Q: The target is an effector-binding domain-containing protein from Actinomycetota, possibly a single domain of it.

Target sequence: MSVEPEIVVAEPVVTAVIRRELPLAELSGFFDSAFQALPATIAAQGIEIAGPAFALYRSFTPERVDVEIGFATDRPVEPNGEVTPGKLPGGRIARLVHVGGYDGLPESWQRLHSWLGAQKLRPGSLWWEVYATKPSPEMDPAELRTELYLPLED

Starting minibinder: SLEELKEAIQEKFLPMFLEVIALILARREYKRLAEKASEKNRRRLERTREEAAERFRRARERFMREARELIEEYLRSQ

Predicted starting complex, target first:
Amino acid sequence: MSVEPEIVVAEPVVTAVIRRELPLAELSGFFDSAFQALPATIAAQGIEIAGPAFALYRSFTPERVDVEIGFATDRPVEPNGEVTPGKLPGGRIARLVHVGGYDGLPESWQRLHSWLGAQKLRPGSLWWEVYATKPSPEMDPAELRTELYLPLED
Amino acid sequence: SLEELKEAIQEKFLPMFLEVIALILARREYKRLAEKASEKNRRRLERTREEAAERFRRARERFMREARELIEEYLRSQ
């Protein structure tokens, strides 16, 4: 996968998600509970997970965040508890693969936004991260790969 | 207006928000990995987690302070 920014044209992606608007202090626990609950619910419906876990961010304040955590699926789930069918938007999307630990993500996001500004392109109001590598205790965190997605406006 | 303030917060503070989120993720993941790691790798992961936690505290304090200042400036202009 490329570590340089690019524009891709993609189809919308069907997802199964849990969406919450919650305090930032609760976000870590939400990641844990959502990543645990989603695979079980999806599998119970006979639906296939079609990609790695993602987090999609819709809005924030200094204290709160509106976020969807989910997985791409081969078809829509039926709603069950907090699990609902969702979608990653298609169209023109700015993309960058972050190589390294999560503490380096801010620099990669800055690089993607700066690159878009140099292209005279405007980002839309939401964005998402796909956690492309499955971490393991033997793995150096610097070997992680995270895909950054920023849909374009216009 | 309140809606204009919310948009200003999104635009002005997106980089700070992204930093805070990244550090929450980093701290979470290094803790999880350290709990499962061999002793050699556990010490390294615990140190990395502690570094991420310190960065998180500083980043969140800065974000909260600057956002409060923007909100106070907005209220004075009303």
């Amino acid at each position: 996968m490329s570590v340089e920014p690019e524009i891709v044209v993609a189809e919308p992606v069907v997802t199964a998600v849990i969406r919450r608007e919650l305090p930032l202090a609760e976000l870590s626990g939400f990641f844990d509970s959502a990543f645990q609950a989603l695979p079980a619910t999806i599998a119970a419906q006979g639906i296939e997970i079609a990609g790695p876990a993602f987090a999609l961010y819709r809005s924030f304040t200094p204290e709160r965040v509106d976020v969807e955590i989910g997985f791409a699926t081969d078809r829509p789930v039926e709603p069950n508890g907090e699990v609902t069918p969702g979608k990653l938007p298609g169209g023109r999307i700015a993309r960058l693969v972050h190589v390294g630990g999560y503490d380096g993500l801010p620099e990669s996001w800055q690089r993607l936004h700066s690159w878009l500004g140099a292209q005279k392109l405007r980002p839309g109001s939401l964005w998402w991260e796909v956690y492309a590598t499955k971490p393991s205790p033997e793995m150096d965190p610097a070997e992680l790969r995270t895909e950054l997605y920023l849909p374009l406006e216009d | 207006s309140l809606e204009e303030l919310k948009e200003a917060i999104q635009e002005k503070f997106l980089p700070m928000f992204l930093e805070v989120i990244a550090l929450i993720l980093a701290r979470r993941e290094y803790k999880r990995l350290a709990e499962k790691a061999s002793e050699k790798n556990r010490r390294r992961l615990e140190r990395t987690r502690e570094e991420a936690a310190e960065r998180f505290r500083r980043a969140r304090e800065r974000f909260m302070r600057e956002a409060r200042e923007l909100i106070e400036e907005y209220l004075r202009s009303q």

A: The structures and binding changes discussed here are all computed predictions, not measurements.

Q: Up, down or flat: how does R44Y affect predicted binding?

A: Flat, so the starting design stays. In the binder's second helix, R44 only grazes target P141. Tyrosine rests more fully against that proline, to no apparent benefit.

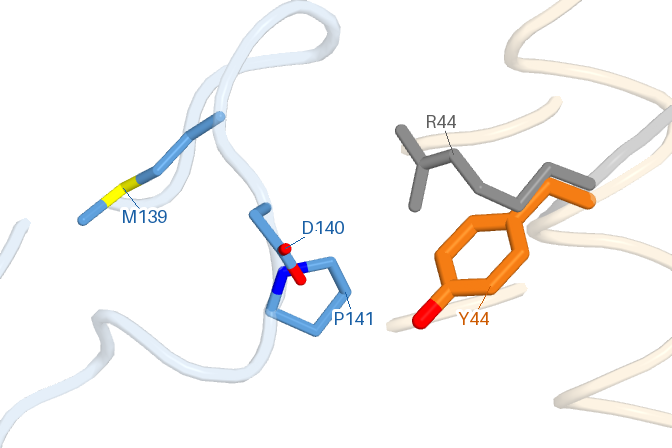
R44Y beside target M139, D140 and P141, with the old side chain gray, the new one orange and target residues blue. Only one of the repeated predictions is pictured each time, with dashes for its possible hydrogen bonds; the text goes by what most predictions agree on, which may be fewer bonds.

Q: Is L14M with L33A likely to hurt the interaction?

A: Yes, it likely hurts badly. Both sit in the binder's first helix. Methionine keeps leucine's contacts with target F60 and W127 but loses H113, while alanine gives up most of L33's hold on the target's P135–P137 loop. Lost nonpolar contact may be responsible, but neither replacement is isolated.

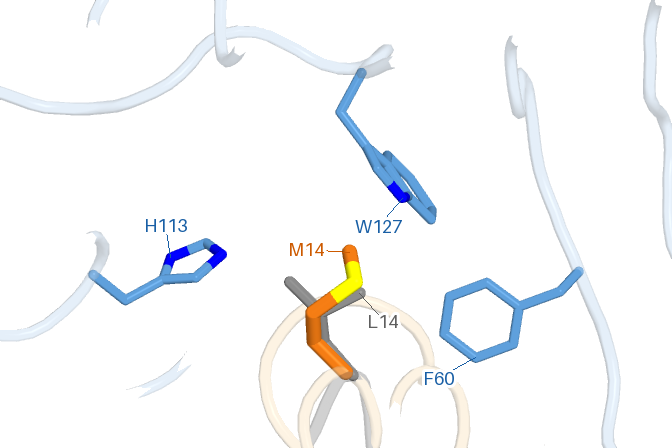
L14M with target F60, H113 and W127.

Q: What is L14F with F17L likely to do to binding?

A: Likely enhance it, and this becomes the running best. F14 keeps leucine's partners, target F60, H113 and W127. One turn along, the smaller L17 retains target F60 and W127 but releases L24, Y57 and V65, while binder F13 gains contact with target L24, F60 and T61. Moving the bulky ring may improve the fit, though the credit belongs to the pair.

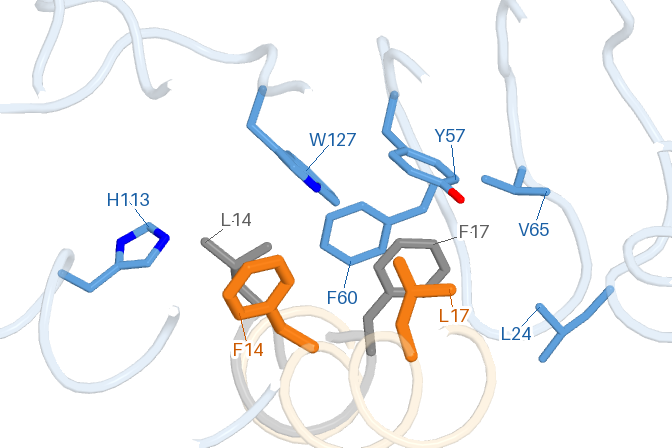
L14F and F17L among target L24, Y57, F60, V65, H113 and W127.

Q: Is E29M predicted to bind better, worse or the same as the running best?

A: Much worse. In the first helix, methionine keeps glutamate's contacts with target Y102 and P135 and adds L144, while binder F13 loses contacts. The acidic group may matter, but the contacts don't show why.

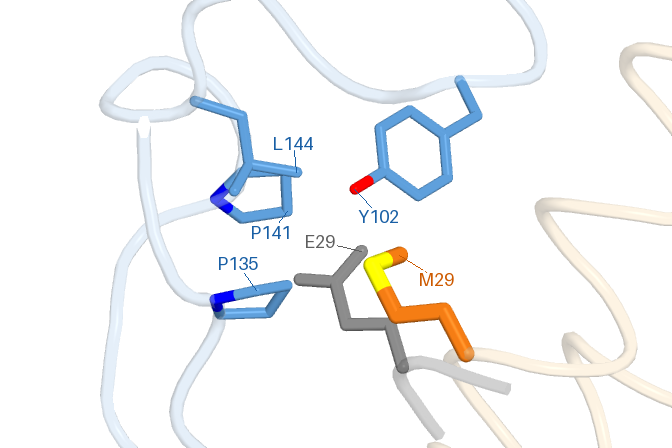
E29M near target Y102, P135, P141 and L144.

Q: Summarise the expected binding consequence of F13A.

A: Enhanced binding, so it joins L14F and F17L in the running best. This first-helix phenylalanine lies against target L24, F60, T61 and P62, whereas alanine touches only P62. Perhaps the ring crowds this patch, and removing it lets the helix settle.

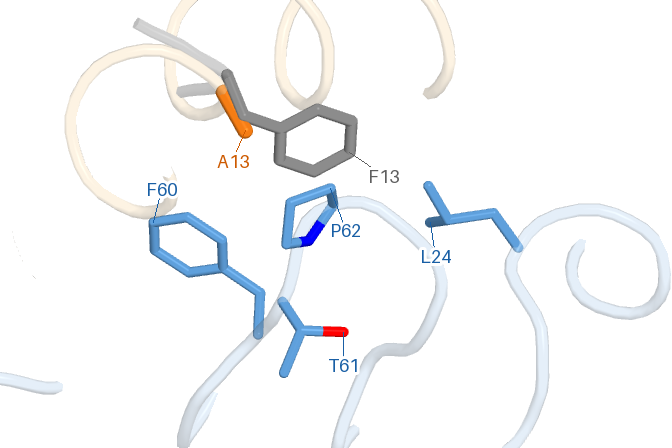
F13A beside target L24, F60, T61 and P62.

Q: Does T48V send predicted binding up, down or nowhere?

A: Nowhere, and it isn't kept. Threonine and valine have similar shapes, and both meet target D103 from the second helix, so the hydroxyl seems dispensable.

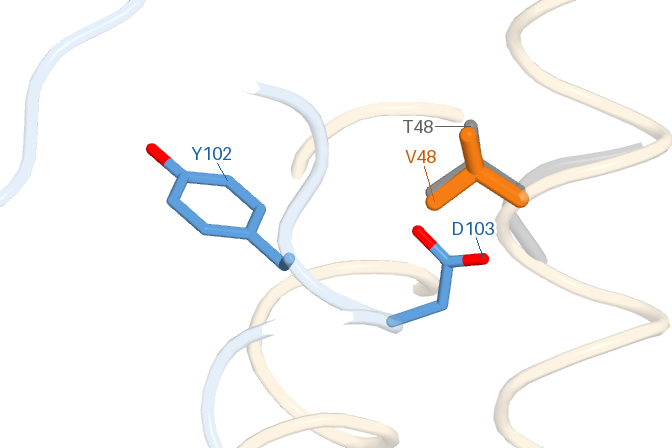
T48V beside target Y102 and D103.

Q: Would A22K with R28L be expected to hurt?

A: Yes, severely. In the first helix, lysine keeps alanine's contact with target P106 and adds a hydrogen bond to the D103 backbone. Leucine touches target F31 and D32, but forfeits arginine's salt bridge to D32 and its contact with F35. Losing the charge pair is a plausible cause, though lysine's bulk could contribute.

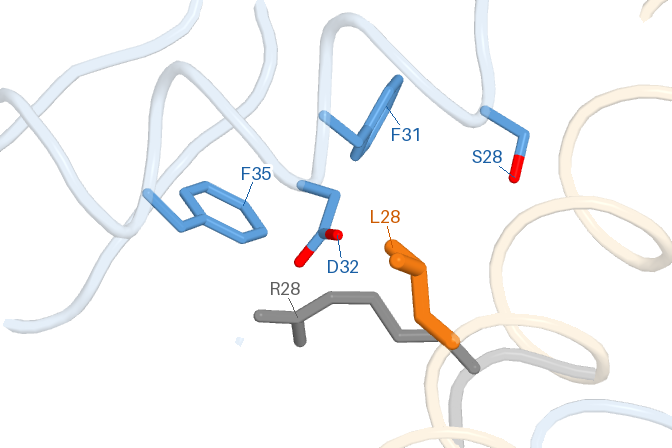
R28L among target S28, F31, D32 and F35.

Q: What are I9V and A13R together likely to do?

A: Likely diminish binding greatly. Beforehand, first-helix I9 skims target P62 and A13 rests against it. The variant can't be placed reliably on the target, so its contacts are unknown. A long arginine where alanine outperforms phenylalanine may cause crowding, but I9V can't be excluded.

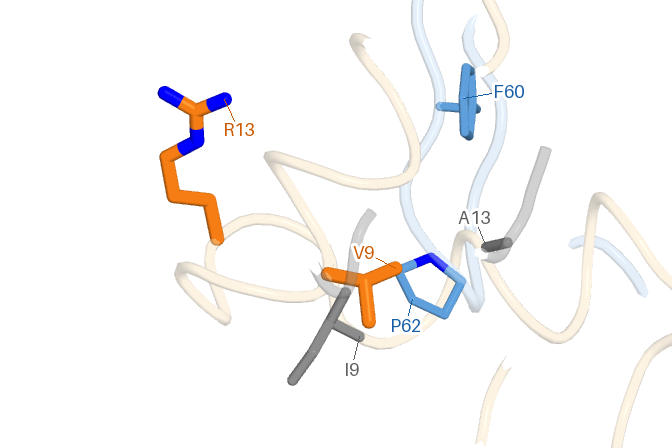
A13R and I9V near target F60 and P62, with the variant laid onto the earlier design's pose.

Q: Does L18V come out better, worse or the same in the predictions?

A: About the same, so leucine stays. From the first helix, either side chain reaches target P106, W109 and W127. This hydrophobic patch appears to accept a shorter nonpolar residue.

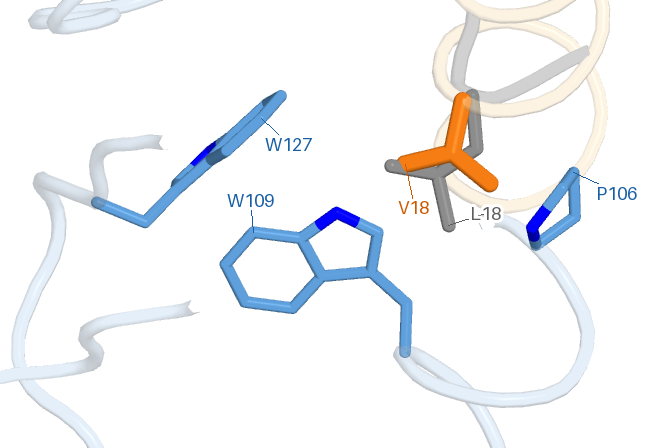
L18V against target P106, W109 and W127.

Q: In brief, what is the predicted consequence of R44I?

A: Essentially unaltered binding, and it isn't adopted. Isoleucine meets target P141 as arginine does, and binder N41 and L45 now touch it too. Together with R44Y, this suggests a tolerant position.

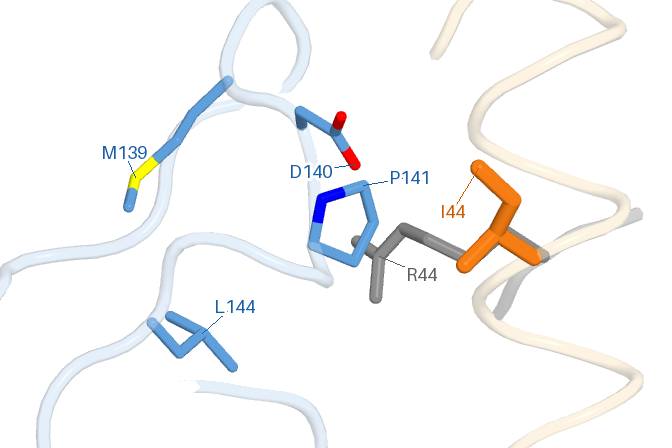
R44I near target M139, D140, P141 and L144.

Q: Up, down or flat for predicted binding with I24D?

A: Sharply down. Binder I24, in the first helix, nestles against target L27 and S28, whereas aspartate hardly reaches them. A short, charged side chain is probably a poor partner for the target's leucine.

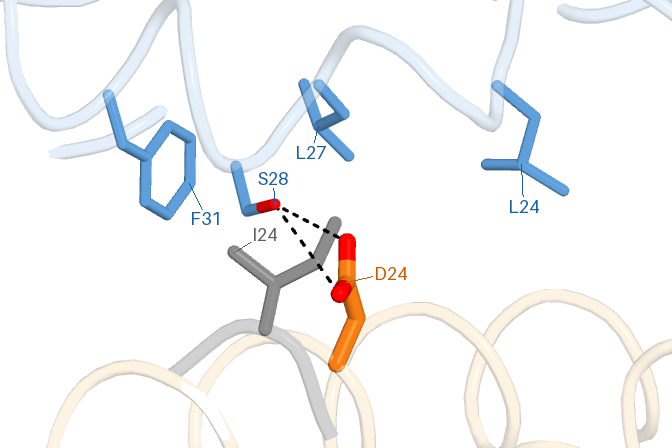
I24D facing target L24, L27, S28 and F31.

Q: Is I24E with L25D likely to harm binding?

A: Yes, greatly. Glutamate keeps contact with target L27 and hydrogen-bonds to S28. Next door, L25 sits among target F31, Y102 and Y131; aspartate retains only Y102, picks up L105 and approaches the similarly charged E129. Burying acids and creating repulsion probably outweigh the hydrogen bond, though each replacement's share is unknown.

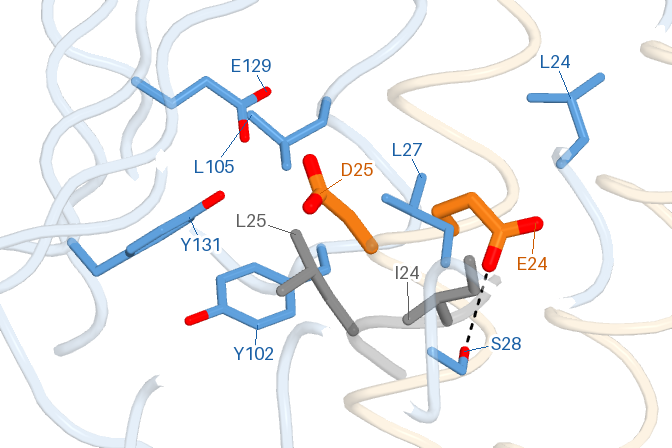
I24E and L25D with target L27, S28, Y102, L105, E129 and Y131.

Q: What would L25F with S38E probably do to binding?

A: Probably weaken it a great deal. Phenylalanine keeps leucine's aromatic partners and adds target F35. In the loop between the binder's helices, S38 brushes target P137 and E138, while glutamate makes no lasting contact. Binder R55 also loses its hydrogen bond to the target's D103 backbone. The ring may be too large, or the acid unwelcome near target E138.

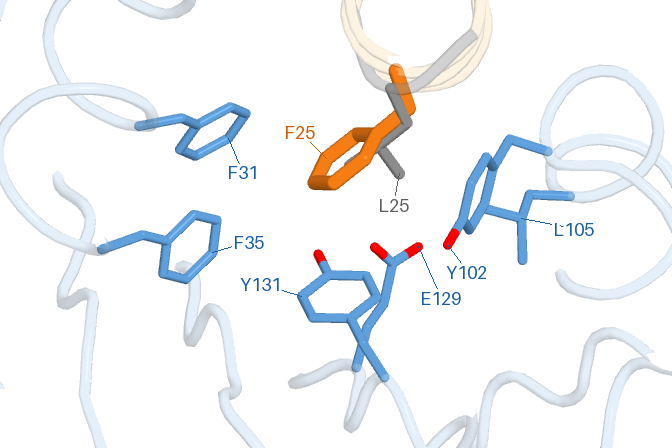
L25F among target F31, F35, Y102, L105, E129 and Y131.

Q: Is K36Q expected to be better, worse or the same?

A: Far worse. Late in the first helix, lysine lies along target P137, which glutamine scarcely touches. Binder L25 also loses target Y102. Lysine's long carbon chain or charge may help seat the helix, though the local change hardly explains so large a drop.

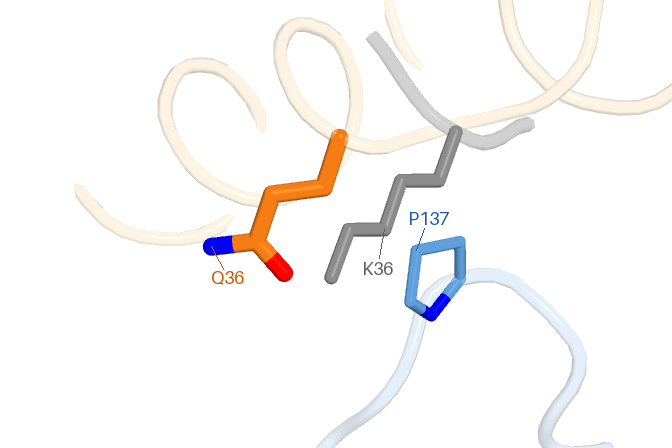
K36Q beside target P137, with the old binder laid onto the new pose.

Q: Sum up what L18N means for predicted binding.

A: Greatly reduced binding. Asparagine still meets target W109 and W127, even hydrogen-bonding to W127, but loses P106. Since valine is tolerated, polarity in this hydrophobic patch is a likelier problem than size.

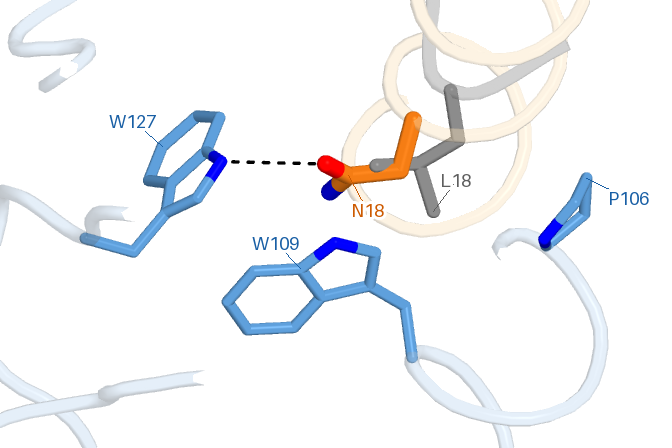
L18N with target P106, W109 and W127.

Q: With F14L, is predicted binding up, down or flat?

A: Flat, so F14 stays. Leucine keeps target F60 while letting go of H113 and W127. The ring therefore seems unnecessary in this design, hinting that F17L matters more in their earlier pairing.

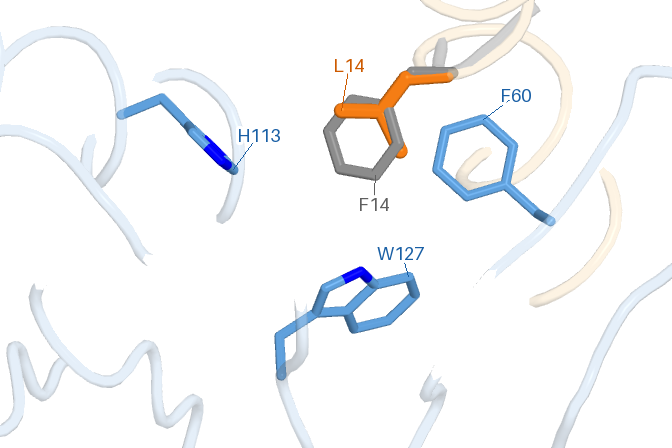
F14L near target F60, H113 and W127.

Q: Is L33T with S38H likely to hurt?

A: No, the interaction probably stays about the same, and neither is kept. Threonine preserves leucine's contacts with target P135, S136 and P137, which alanine largely loses. Histidine, like serine, only brushes P137. Reaching this target loop may matter more than being strictly nonpolar.

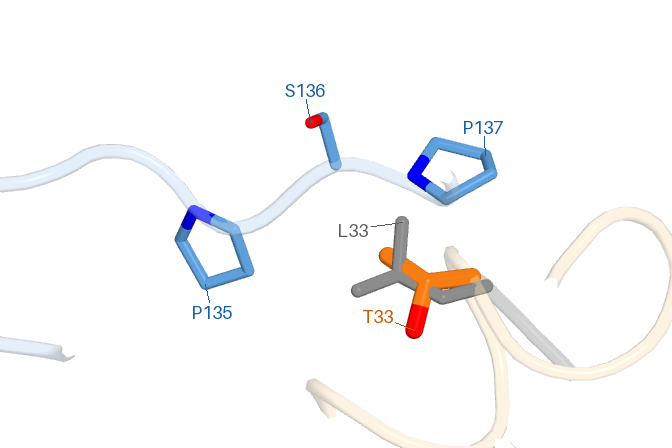
L33T along target P135, S136 and P137.

Q: What is K31S with F63L likely to do?

A: Likely diminish binding substantially. Serine abandons first-helix K31's salt bridge to target D32, while second-helix leucine still touches target P62 as phenylalanine does. The lost charge pair is a reasonable suspect, but the smaller residue at 63 could also matter.

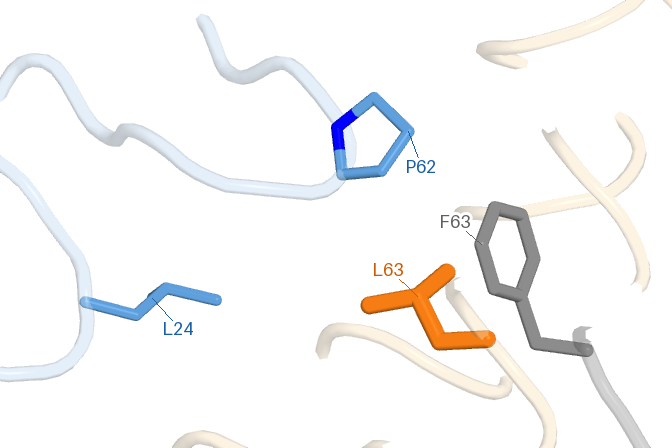
F63L near target L24 and P62.

Q: Which design is best overall?

A: The one carrying F13A, L14F and F17L, which is predicted to bind better than the start, with a confidently modelled interface.

Final sequence: SLEELKEAIQEKAFPMLLEVIALILARREYKRLAEKASEKNRRRLERTREEAAERFRRARERFMREARELIEEYLRSQ

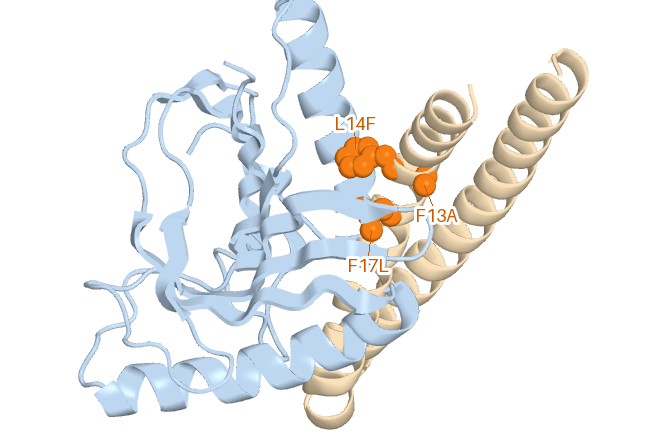
The final complex, with the target pale blue, the binder pale orange and side chains that differ from the start as orange spheres.

Q: What does this target want from a binder?

A: The predictions favor a first helix with a nonpolar face of moderate bulk. That means alanine at binder position 13 beside target P62, phenylalanine or leucine at 14 and leucine at 17 against target F60, and leucine or valine at 18 against the tryptophans. Binder I24 suits target L27, and binder L25 suits the aromatic cluster of F31, Y102 and Y131.

Around that core, they favor keeping binder E29 by target Y102, K36 by target P137, and enough side chain at 33 to reach the same loop. Positive residues at 28 and 31 facing target D32 also look useful, although the evidence for these and for 33 comes from paired replacements. Second-helix positions 44 and 48 appear more forgiving.

The things to avoid are bulk at 13, a polar residue at 18, and acids at 24 and probably 25. Extra contacts or a new hydrogen bond alone are no sign of stronger predicted binding.